# Nanobody mutations at the surface of a PemK/MazF toxin

A site that mixes hydrocarbon, polar groups and charges poses a chemical problem: a binder must fit its shape while making up for the water it displaces. Here that site belongs to a PemK/MazF family toxin from a type II toxin-antitoxin system of Lactobacillaceae. All structures and outcomes below come from computation rather than experiment.

Target sequence: MNGTNQYIPRKGDIVLINFNPSAGREIQKYRPALVVSNQKYARLTKLALVCPITHTANNRMTALGLLIKIKTPKVDGYINPLQFHTFDYVRRDMRQVGAVDKQILDQTLQVINDVVNANEV

Starting nanobody: QVQLVESGGGLVQAGGSLRLSCAASGFKVVLHAMAWFRRAPGKEREFVAYISTIGEKTEYTDSVKGRFTISRDHAKNTVSLQMNSLRPEDTAVYYCAKKKNHFSLEFDYWGQGTRVTVSA

A model of the two together, with the target as the first chain:
Amino acid sequence: MNGTNQYIPRKGDIVLINFNPSAGREIQKYRPALVVSNQKYARLTKLALVCPITHTANNRMTALGLLIKIKTPKVDGYINPLQFHTFDYVRRDMRQVGAVDKQILDQTLQVINDVVNANEV
Amino acid sequence: QVQLVESGGGLVQAGGSLRLSCAASGFKVVLHAMAWFRRAPGKEREFVAYISTIGEKTEYTDSVKGRFTISRDHAKNTVSLQMNSLRPEDTAVYYCAKKKNHFSLEFDYWGQGTRVTVSA
Repeated sequence: MNGTNQYIPRKGDIVLINFNPSAGREIQKYRPALVVSNQKYARLTKLALVCPITHTANNRMTALGLLIKIKTPKVDGYINPLQFHTFDYVRRDMRQVGAVDKQILDQTLQVINDVVNANEV
Repeated sequence: QVQLVESGGGLVQAGGSLRLSCAASGFKVVLHAMAWFRRAPGKEREFVAYISTIGEKTEYTDSVKGRFTISRDHAKNTVSLQMNSLRPEDTAVYYCAKKKNHFSLEFDYWGQGTRVTVSA
């Protein structure tokens, strides 16, 4: 360990991140999330774009392909690309706890693309 | 480049069956909602069947419920329409379509169609 030991978020990483940063008032809440931005974005901006992973099922949204069910050794739940965030990954104490396969990542990315590229009707 | 190519049409007697296939390229069918539409002679194009993305939701127009089944094959990247108990009023050109977006009602890519003729 002769250089910087800072985690640099990679597209497809499952991380734990503090979604509710300490403003001195609330219990900190570390939650799992999927990183959907790449390392170049992270190095350049010091940010990572993430989708939360929750235990709350929504059968209608899941049937429509808008929430993505995952089960990994450390994280079970539903990726929510409808509620993506951009976070300072150092300040939010981001740590990797796994990764998703390409199919799960592609599904998540497609929903995000649809959110941002849909035209007004 | 997105492309959809339908096949499997033909001439069939009433009560018969056909299986239509839609081969997709330039995108993965598992990531997009897909549909079949049809256009009968002298009529407007009408909705036939819909399949959501990786979910399992399907929808059908009332006149084909119980007779037609939409499905997809992820490995072959195809969408299929199994048509049973065919009737003369099912005669049409059948089109495969890709939904533009999860948050849109539009379909942005269409195949050229495959002709189905059901004789009495």

Numbering is sequential along each chain and follows no antibody scheme. Each mutant is made from, and compared with, the running best, initially the starting nanobody.

## 1. Ile54Phe/Gly55Phe

The starting nanobody cannot be placed reliably on the target, so its contacts are unknown. What do two aromatic rings in its CDR2 loop do?

They are predicted to weaken binding. Placement stays uncertain, leaving no contacts to explain why.

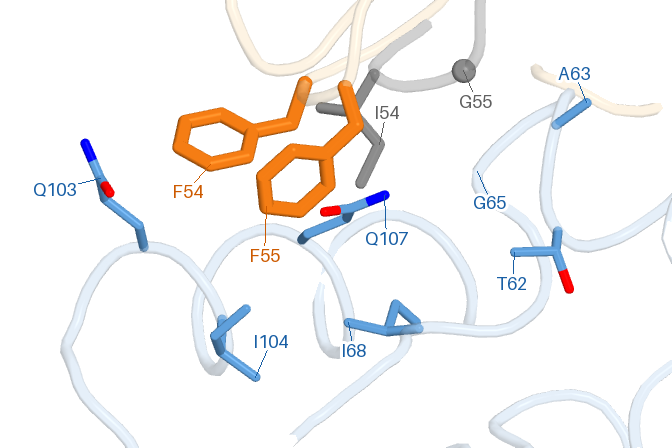
Ile54Phe/Gly55Phe, with old side chains gray, new ones orange, and target residues including Ala63, Gly65 and Gln107 blue. Here and below, any dashes link polar atoms that lie close in one sampled model; the text counts only contacts that most of the models share.

## 2. Asn101Met/Phe103Ile

How does CDR3 fare when an amide and a ring, both without known partners, become aliphatic?

The calculation disfavors this mutant and again offers no dependable structure to interpret.

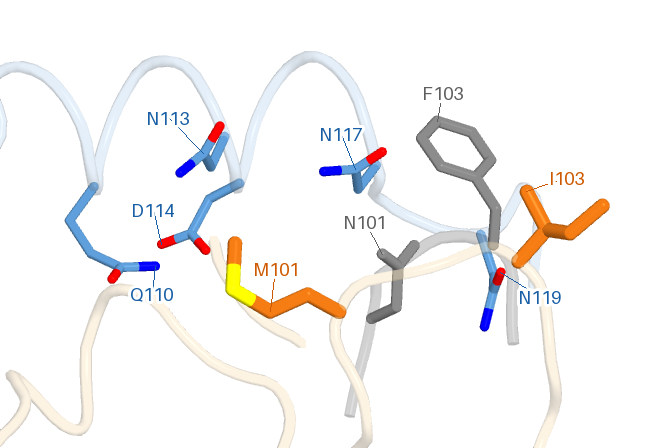
Asn101Met/Phe103Ile with target Gln110, Asp114 and Asn117, the old binder overlaid on the new pose.

## 3. Ser52Trp/Thr53Asn

What if two small CDR2 hydroxyl residues, likewise unplaced, become an indole and an amide?

By the model, binding is less likely. The geometry remains unresolved, as does the cause.

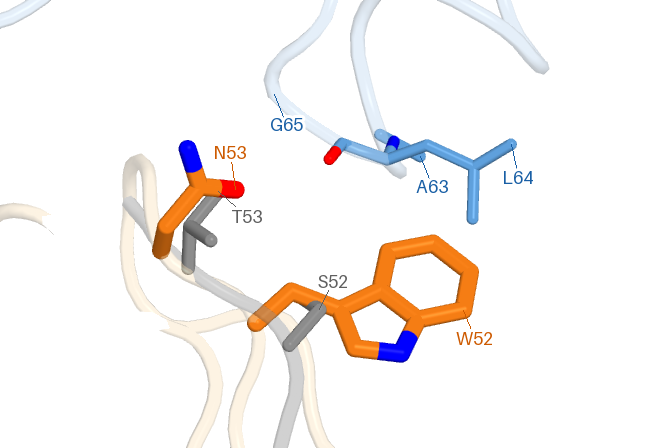
Ser52Trp/Thr53Asn with target Ala63, Leu64 and Gly65.

## 4. Lys57Val

CDR2's Lys57 has no established contacts either. Does a short, uncharged replacement matter?

It is predicted to be beneficial, and this mutant becomes the running best. The nanobody now adopts a credible pose, with Val57 against target Ala63 and Leu64. That nonpolar patch probably suits compact hydrocarbon better than a long, charged chain.

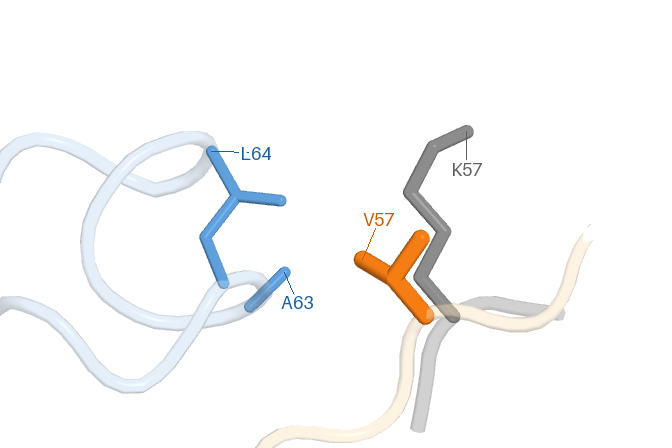
Lys57Val with target Ala63 and Leu64.

## 5. Glu56Met/Asn101His

CDR2's Glu56 grazes target Ala63. CDR3's Asn101 rests against target Asp114 and Ala118, hydrogen-bonding to the Asp114 backbone. What follows from replacing both?

Predicted binding weakens sharply, and the pose becomes unreliable. Histidine may not reproduce asparagine's bond, though either mutation could be responsible.

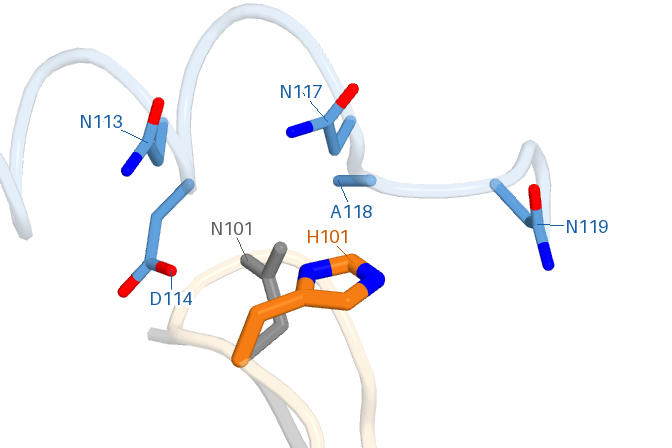
Asn101His overlaid on the earlier pose, with target Asp114, Asn117 and Ala118.

## 6. Phe103Arg

CDR3's Phe103 lies against target Leu66, Asp114 and Val115. How does arginine fare among these neighbors?

It is strongly disfavored by the calculation, which yields no trustworthy complex. Covering the leucine and valine probably matters more than offering the aspartate an opposite charge.

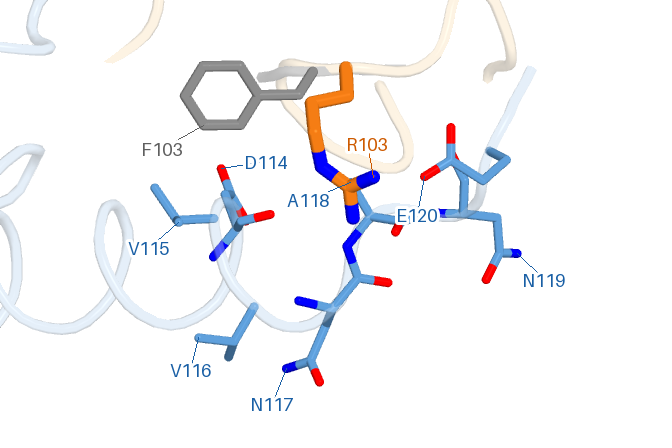
Phe103Arg overlaid on the earlier pose, with target Asp114, Val115 and Ala118.

## 7. Ile54Asn/His102Val

CDR2's Ile54 touches target Gln107. CDR3's His102 meets target Leu66 and Asp114, hydrogen-bonding to the latter through both backbone and side chain. What if the first turns polar and the second nonpolar?

Binding is predicted to strengthen greatly, and both mutations join the running best. Asn54 settles against target Gly65, forming a backbone-to-backbone hydrogen bond, and also bonds to the target's Leu67 backbone. Val102 keeps histidine's contacts except the side-chain bond.

Elsewhere, binder Ser52 gains packing and a hydrogen bond at the target's Gly65 backbone, and the backbone of binder Val30 bonds to target Gln107. Better seating of CDR2 plausibly explains the gain, but neither mutation can be credited alone.

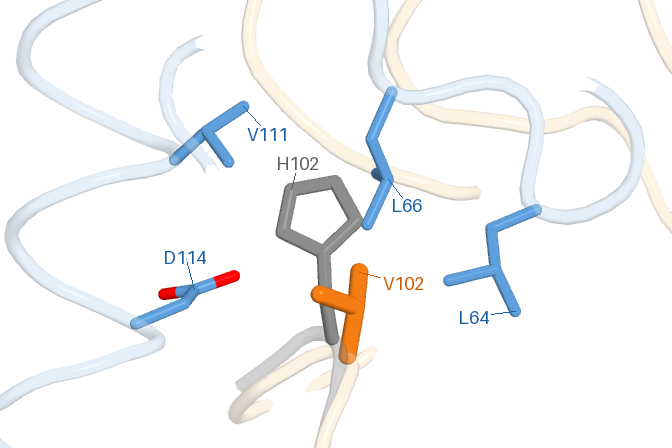
His102Val with target Leu64, Leu66, Val111 and Asp114.

## 8. Val57Ile/Asn101Ser

Binder Val57 now touches target Ala63 and Gly65, while Asn101 retains its bond to the target's Asp114 backbone. What happens when one grows and the other shrinks?

The model makes binding far less likely and cannot settle on a pose. Serine may fall short of the backbone, or isoleucine may crowd its neighbors.

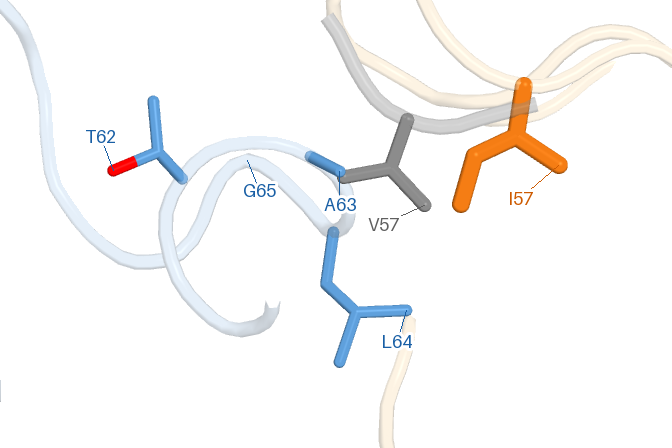
Val57Ile with target Thr62 through Gly65.

## 9. Asn101Lys

Binder Asn101 sits against target Ala118 and the acidic Asp114. What does a positive charge do here?

This mutation is predicted to be highly deleterious, leaving no reliable placement. Because it acts alone, it suggests that a short amide bonding to the target backbone is worth more than a possible salt bridge.

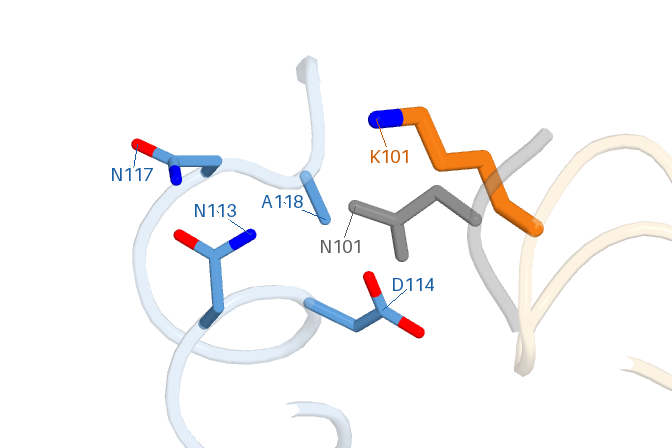
Asn101Lys with target Asn113, Asp114, Asn117 and Ala118.

## 10. Asn54Asp/Lys100Arg

Binder Asn54 bonds to the target backbone at Gly65 and Leu67, whereas CDR3's Lys100 only brushes target Asp114. How do similarly shaped replacements compare?

The calculation heavily disfavors them, and the interface becomes uncertain. Aspartate adds a charge and lacks asparagine's hydrogen-bond donor, which may suit backbone carbonyls poorly. Arginine could also contribute.

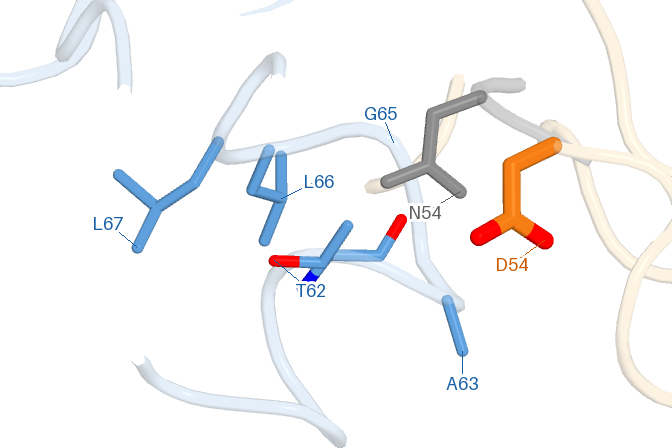
Asn54Asp with target Gly65, Leu66 and Leu67.

## 11. Leu31Ser/Ser52Ile

CDR1's Leu31 leans on target Asp106 and Gln107, and CDR2's Ser52 bonds to the target's Gly65 backbone. What if they exchange chemical character?

Much weaker binding is predicted, with no dependable pose. Lost packing in CDR1 and a bulky group replacing the CDR2 hydroxyl are both plausible causes.

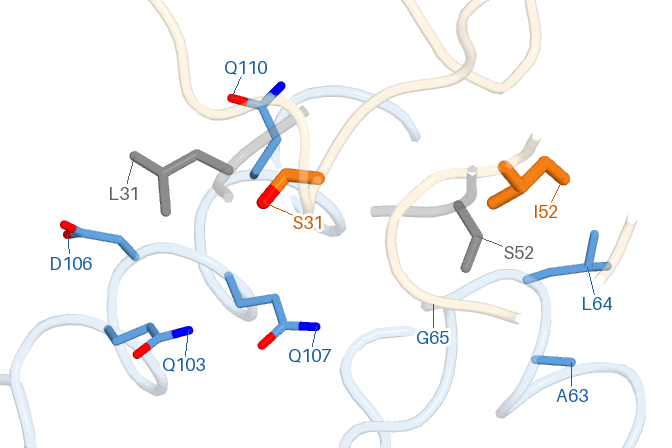
Leu31Ser/Ser52Ile with target Gly65, Asp106, Gln107 and Gln110.

## 12. Asn101Leu/Phe103Tyr

In CDR3, Asn101 bonds to the target's Asp114 backbone and Phe103 covers target Leu66 and Val115. What comes of removing the amide and adding a ring hydroxyl?

The pair is far less likely to bind, by the model, and cannot be placed with confidence. Leucine's side chain cannot hydrogen-bond, and tyrosine's hydroxyl may be costly to bury. Their effects are not separated.

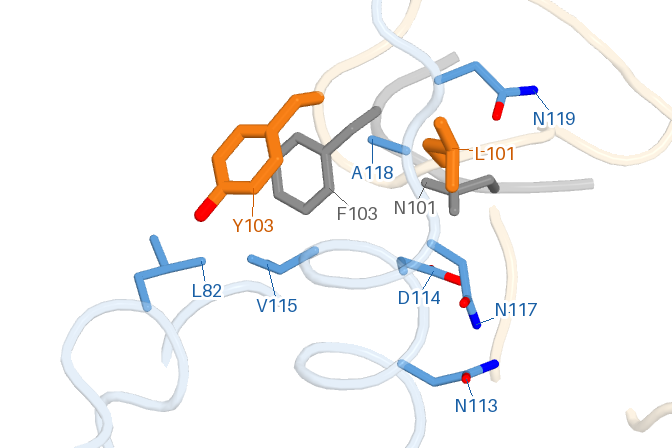
Asn101Leu/Phe103Tyr with target Leu82, Asp114, Val115 and Ala118.

## 13. Asn54Gln/Val57Ile

Binder Asn54 and Val57 both touch target Gly65. Does an extra carbon in each make a difference?

The predicted effect is strongly deleterious. In a shifted pose, Gln54 bonds to target Gln107 instead of the loop, and Ile57 meets target Ala63 and Leu64. Binder Val30 and Ser52 lose their hydrogen bonds, while binder Lys28 gains a salt bridge to target Asp106 but approaches the like-charged target Lys102. The larger pair apparently spoils CDR2's close fit.

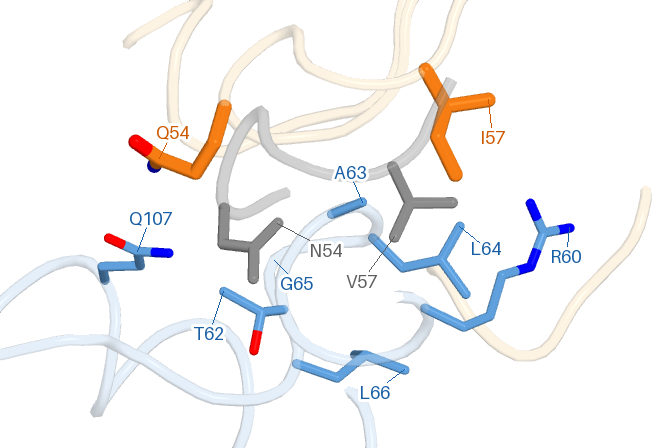
Asn54Gln/Val57Ile with target Ala63, Leu64, Gly65 and Gln107.

## 14. Ser52Gln

Binder Ser52 touches target Gly65 and bonds to its backbone. How does a longer polar side chain compare?

It is predicted to weaken binding markedly. Gln52 bonds to the backbone of target Ala63 and Leu64 and touches Leu64 and Gly65. However, binder Asn54 loses its packing and backbone bond with target Gly65, and binder Val30 its bond to target Gln107. Glutamine's reach seems to come at its neighbors' expense.

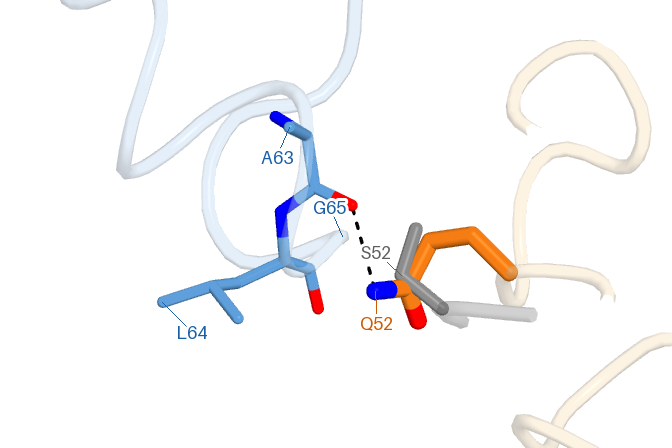
Ser52Gln with target Ala63, Leu64 and Gly65.

## 15. His32Leu/Phe103Leu

CDR1's His32 rests on target Gln110, and CDR3's Phe103 on target Leu66, Asp114 and Val115. What if both rings become leucine?

The calculation strongly disfavors this mutant and finds no convincing pose. Flat rings may fit better than branched chains at either position or both.

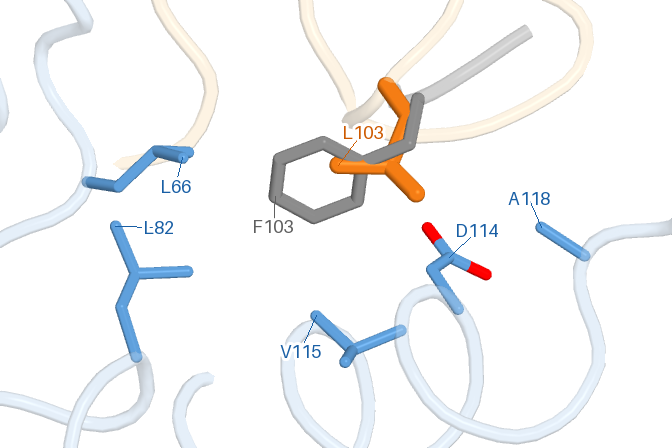
Phe103Leu with target Leu66, Leu82, Asp114 and Val115.

## 16. Val57Met

Binder Val57 fits against target Ala63 and Gly65. What does a longer, flexible hydrophobic residue do?

Modelled binding becomes much weaker. Met57 retains only target Ala63, and the pose shifts. As in mutant 13, binder Ser52 leaves target Gly65, binder Val30 loses its bond, and binder Lys28 approaches target Lys102 and Asp106. Ser52 bonds to the target's Ala63 backbone instead. Size and shape therefore seem to matter alongside hydrophobicity.

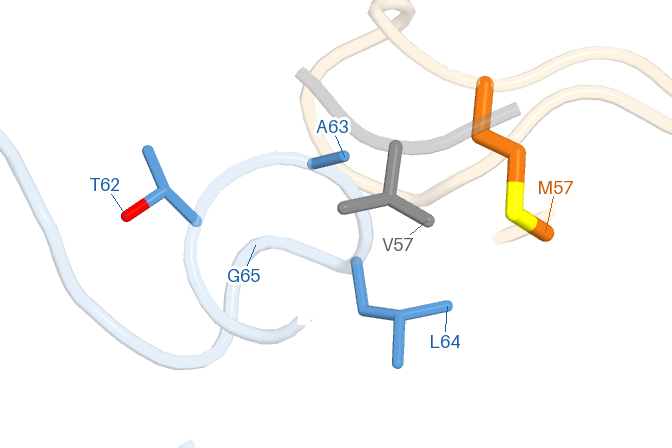
Val57Met with target Thr62 through Gly65.

## 17. Val30Ser/Thr53Leu

CDR1's Val30 touches target Gln103 and bonds through its backbone to target Gln107. CDR2's Thr53 skims target Gly65, Leu66, Gln107 and Val111. How do serine and leucine fare?

They are favored by the calculation and enter the running best. Ser30 preserves the backbone bond, and Leu53 nestles against target Leu66, Gln107, Gln110 and Val111. Binder Ser52 loses its hydrogen bond, framework His74 loses packing against target Gln103, and binder Lys28 nears target Lys102. Leucine's fuller packing plausibly outweighs these costs, although serine's share is unknown.

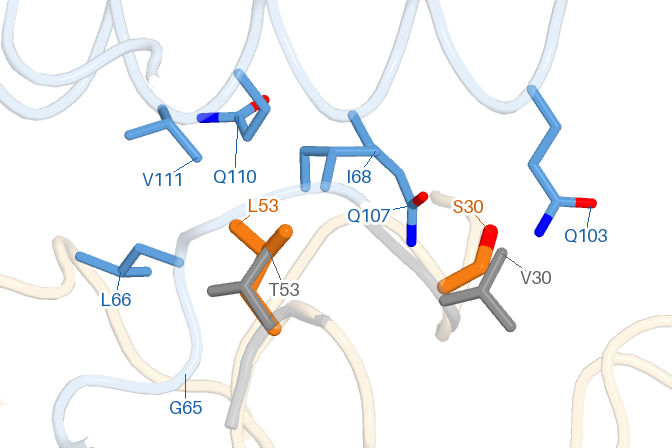
Val30Ser/Thr53Leu with target Leu66, Gln103, Gln107, Gln110 and Val111.

## What the predictions favor

The best design overall carries Val30Ser/Thr53Leu/Ile54Asn/Lys57Val/His102Val. It has a confidently modelled interface and is predicted to be far more likely to bind than the starting nanobody.

Final sequence: QVQLVESGGGLVQAGGSLRLSCAASGFKVSLHAMAWFRRAPGKEREFVAYISLNGEVTEYTDSVKGRFTISRDHAKNTVSLQMNSLRPEDTAVYYCAKKKNVFSLEFDYWGQGTRVTVSA

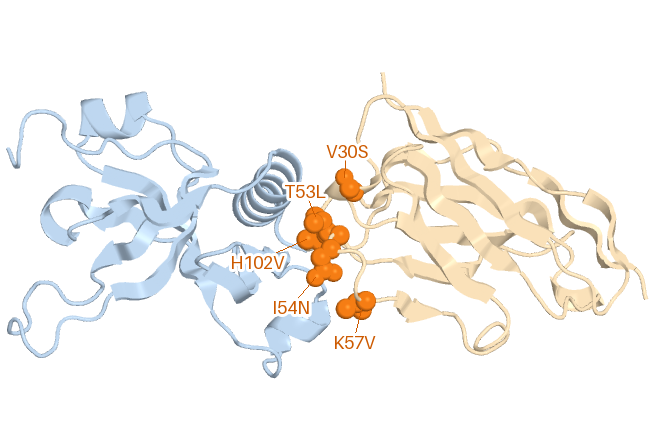
The final complex, with the target pale blue, the binder pale orange and side chains that differ from the start as orange spheres.

The predictions favor a CDR2 that fits closely around target Gly65: a small Ser52, a short neutral amide at 54 for backbone hydrogen bonds, and a compact nonpolar Val57. Binder Leu53 spans the gap between that target loop and the neighboring helix, which CDR1 engages through Leu31, His32 and the backbone of residue 30.

In CDR3, they favor Asn101 for bonding to the target's Asp114 backbone and Phe103 for covering target Leu66 and Val115. Binder position 102 supplies packing and a backbone bond, which valine can provide.

The clearest things to avoid are lysine at binder positions 57 and 101, arginine at 103, and long side chains at 52 and 57. By the model, this target rewards close packing and backbone hydrogen bonds more than added reach or an opposite charge.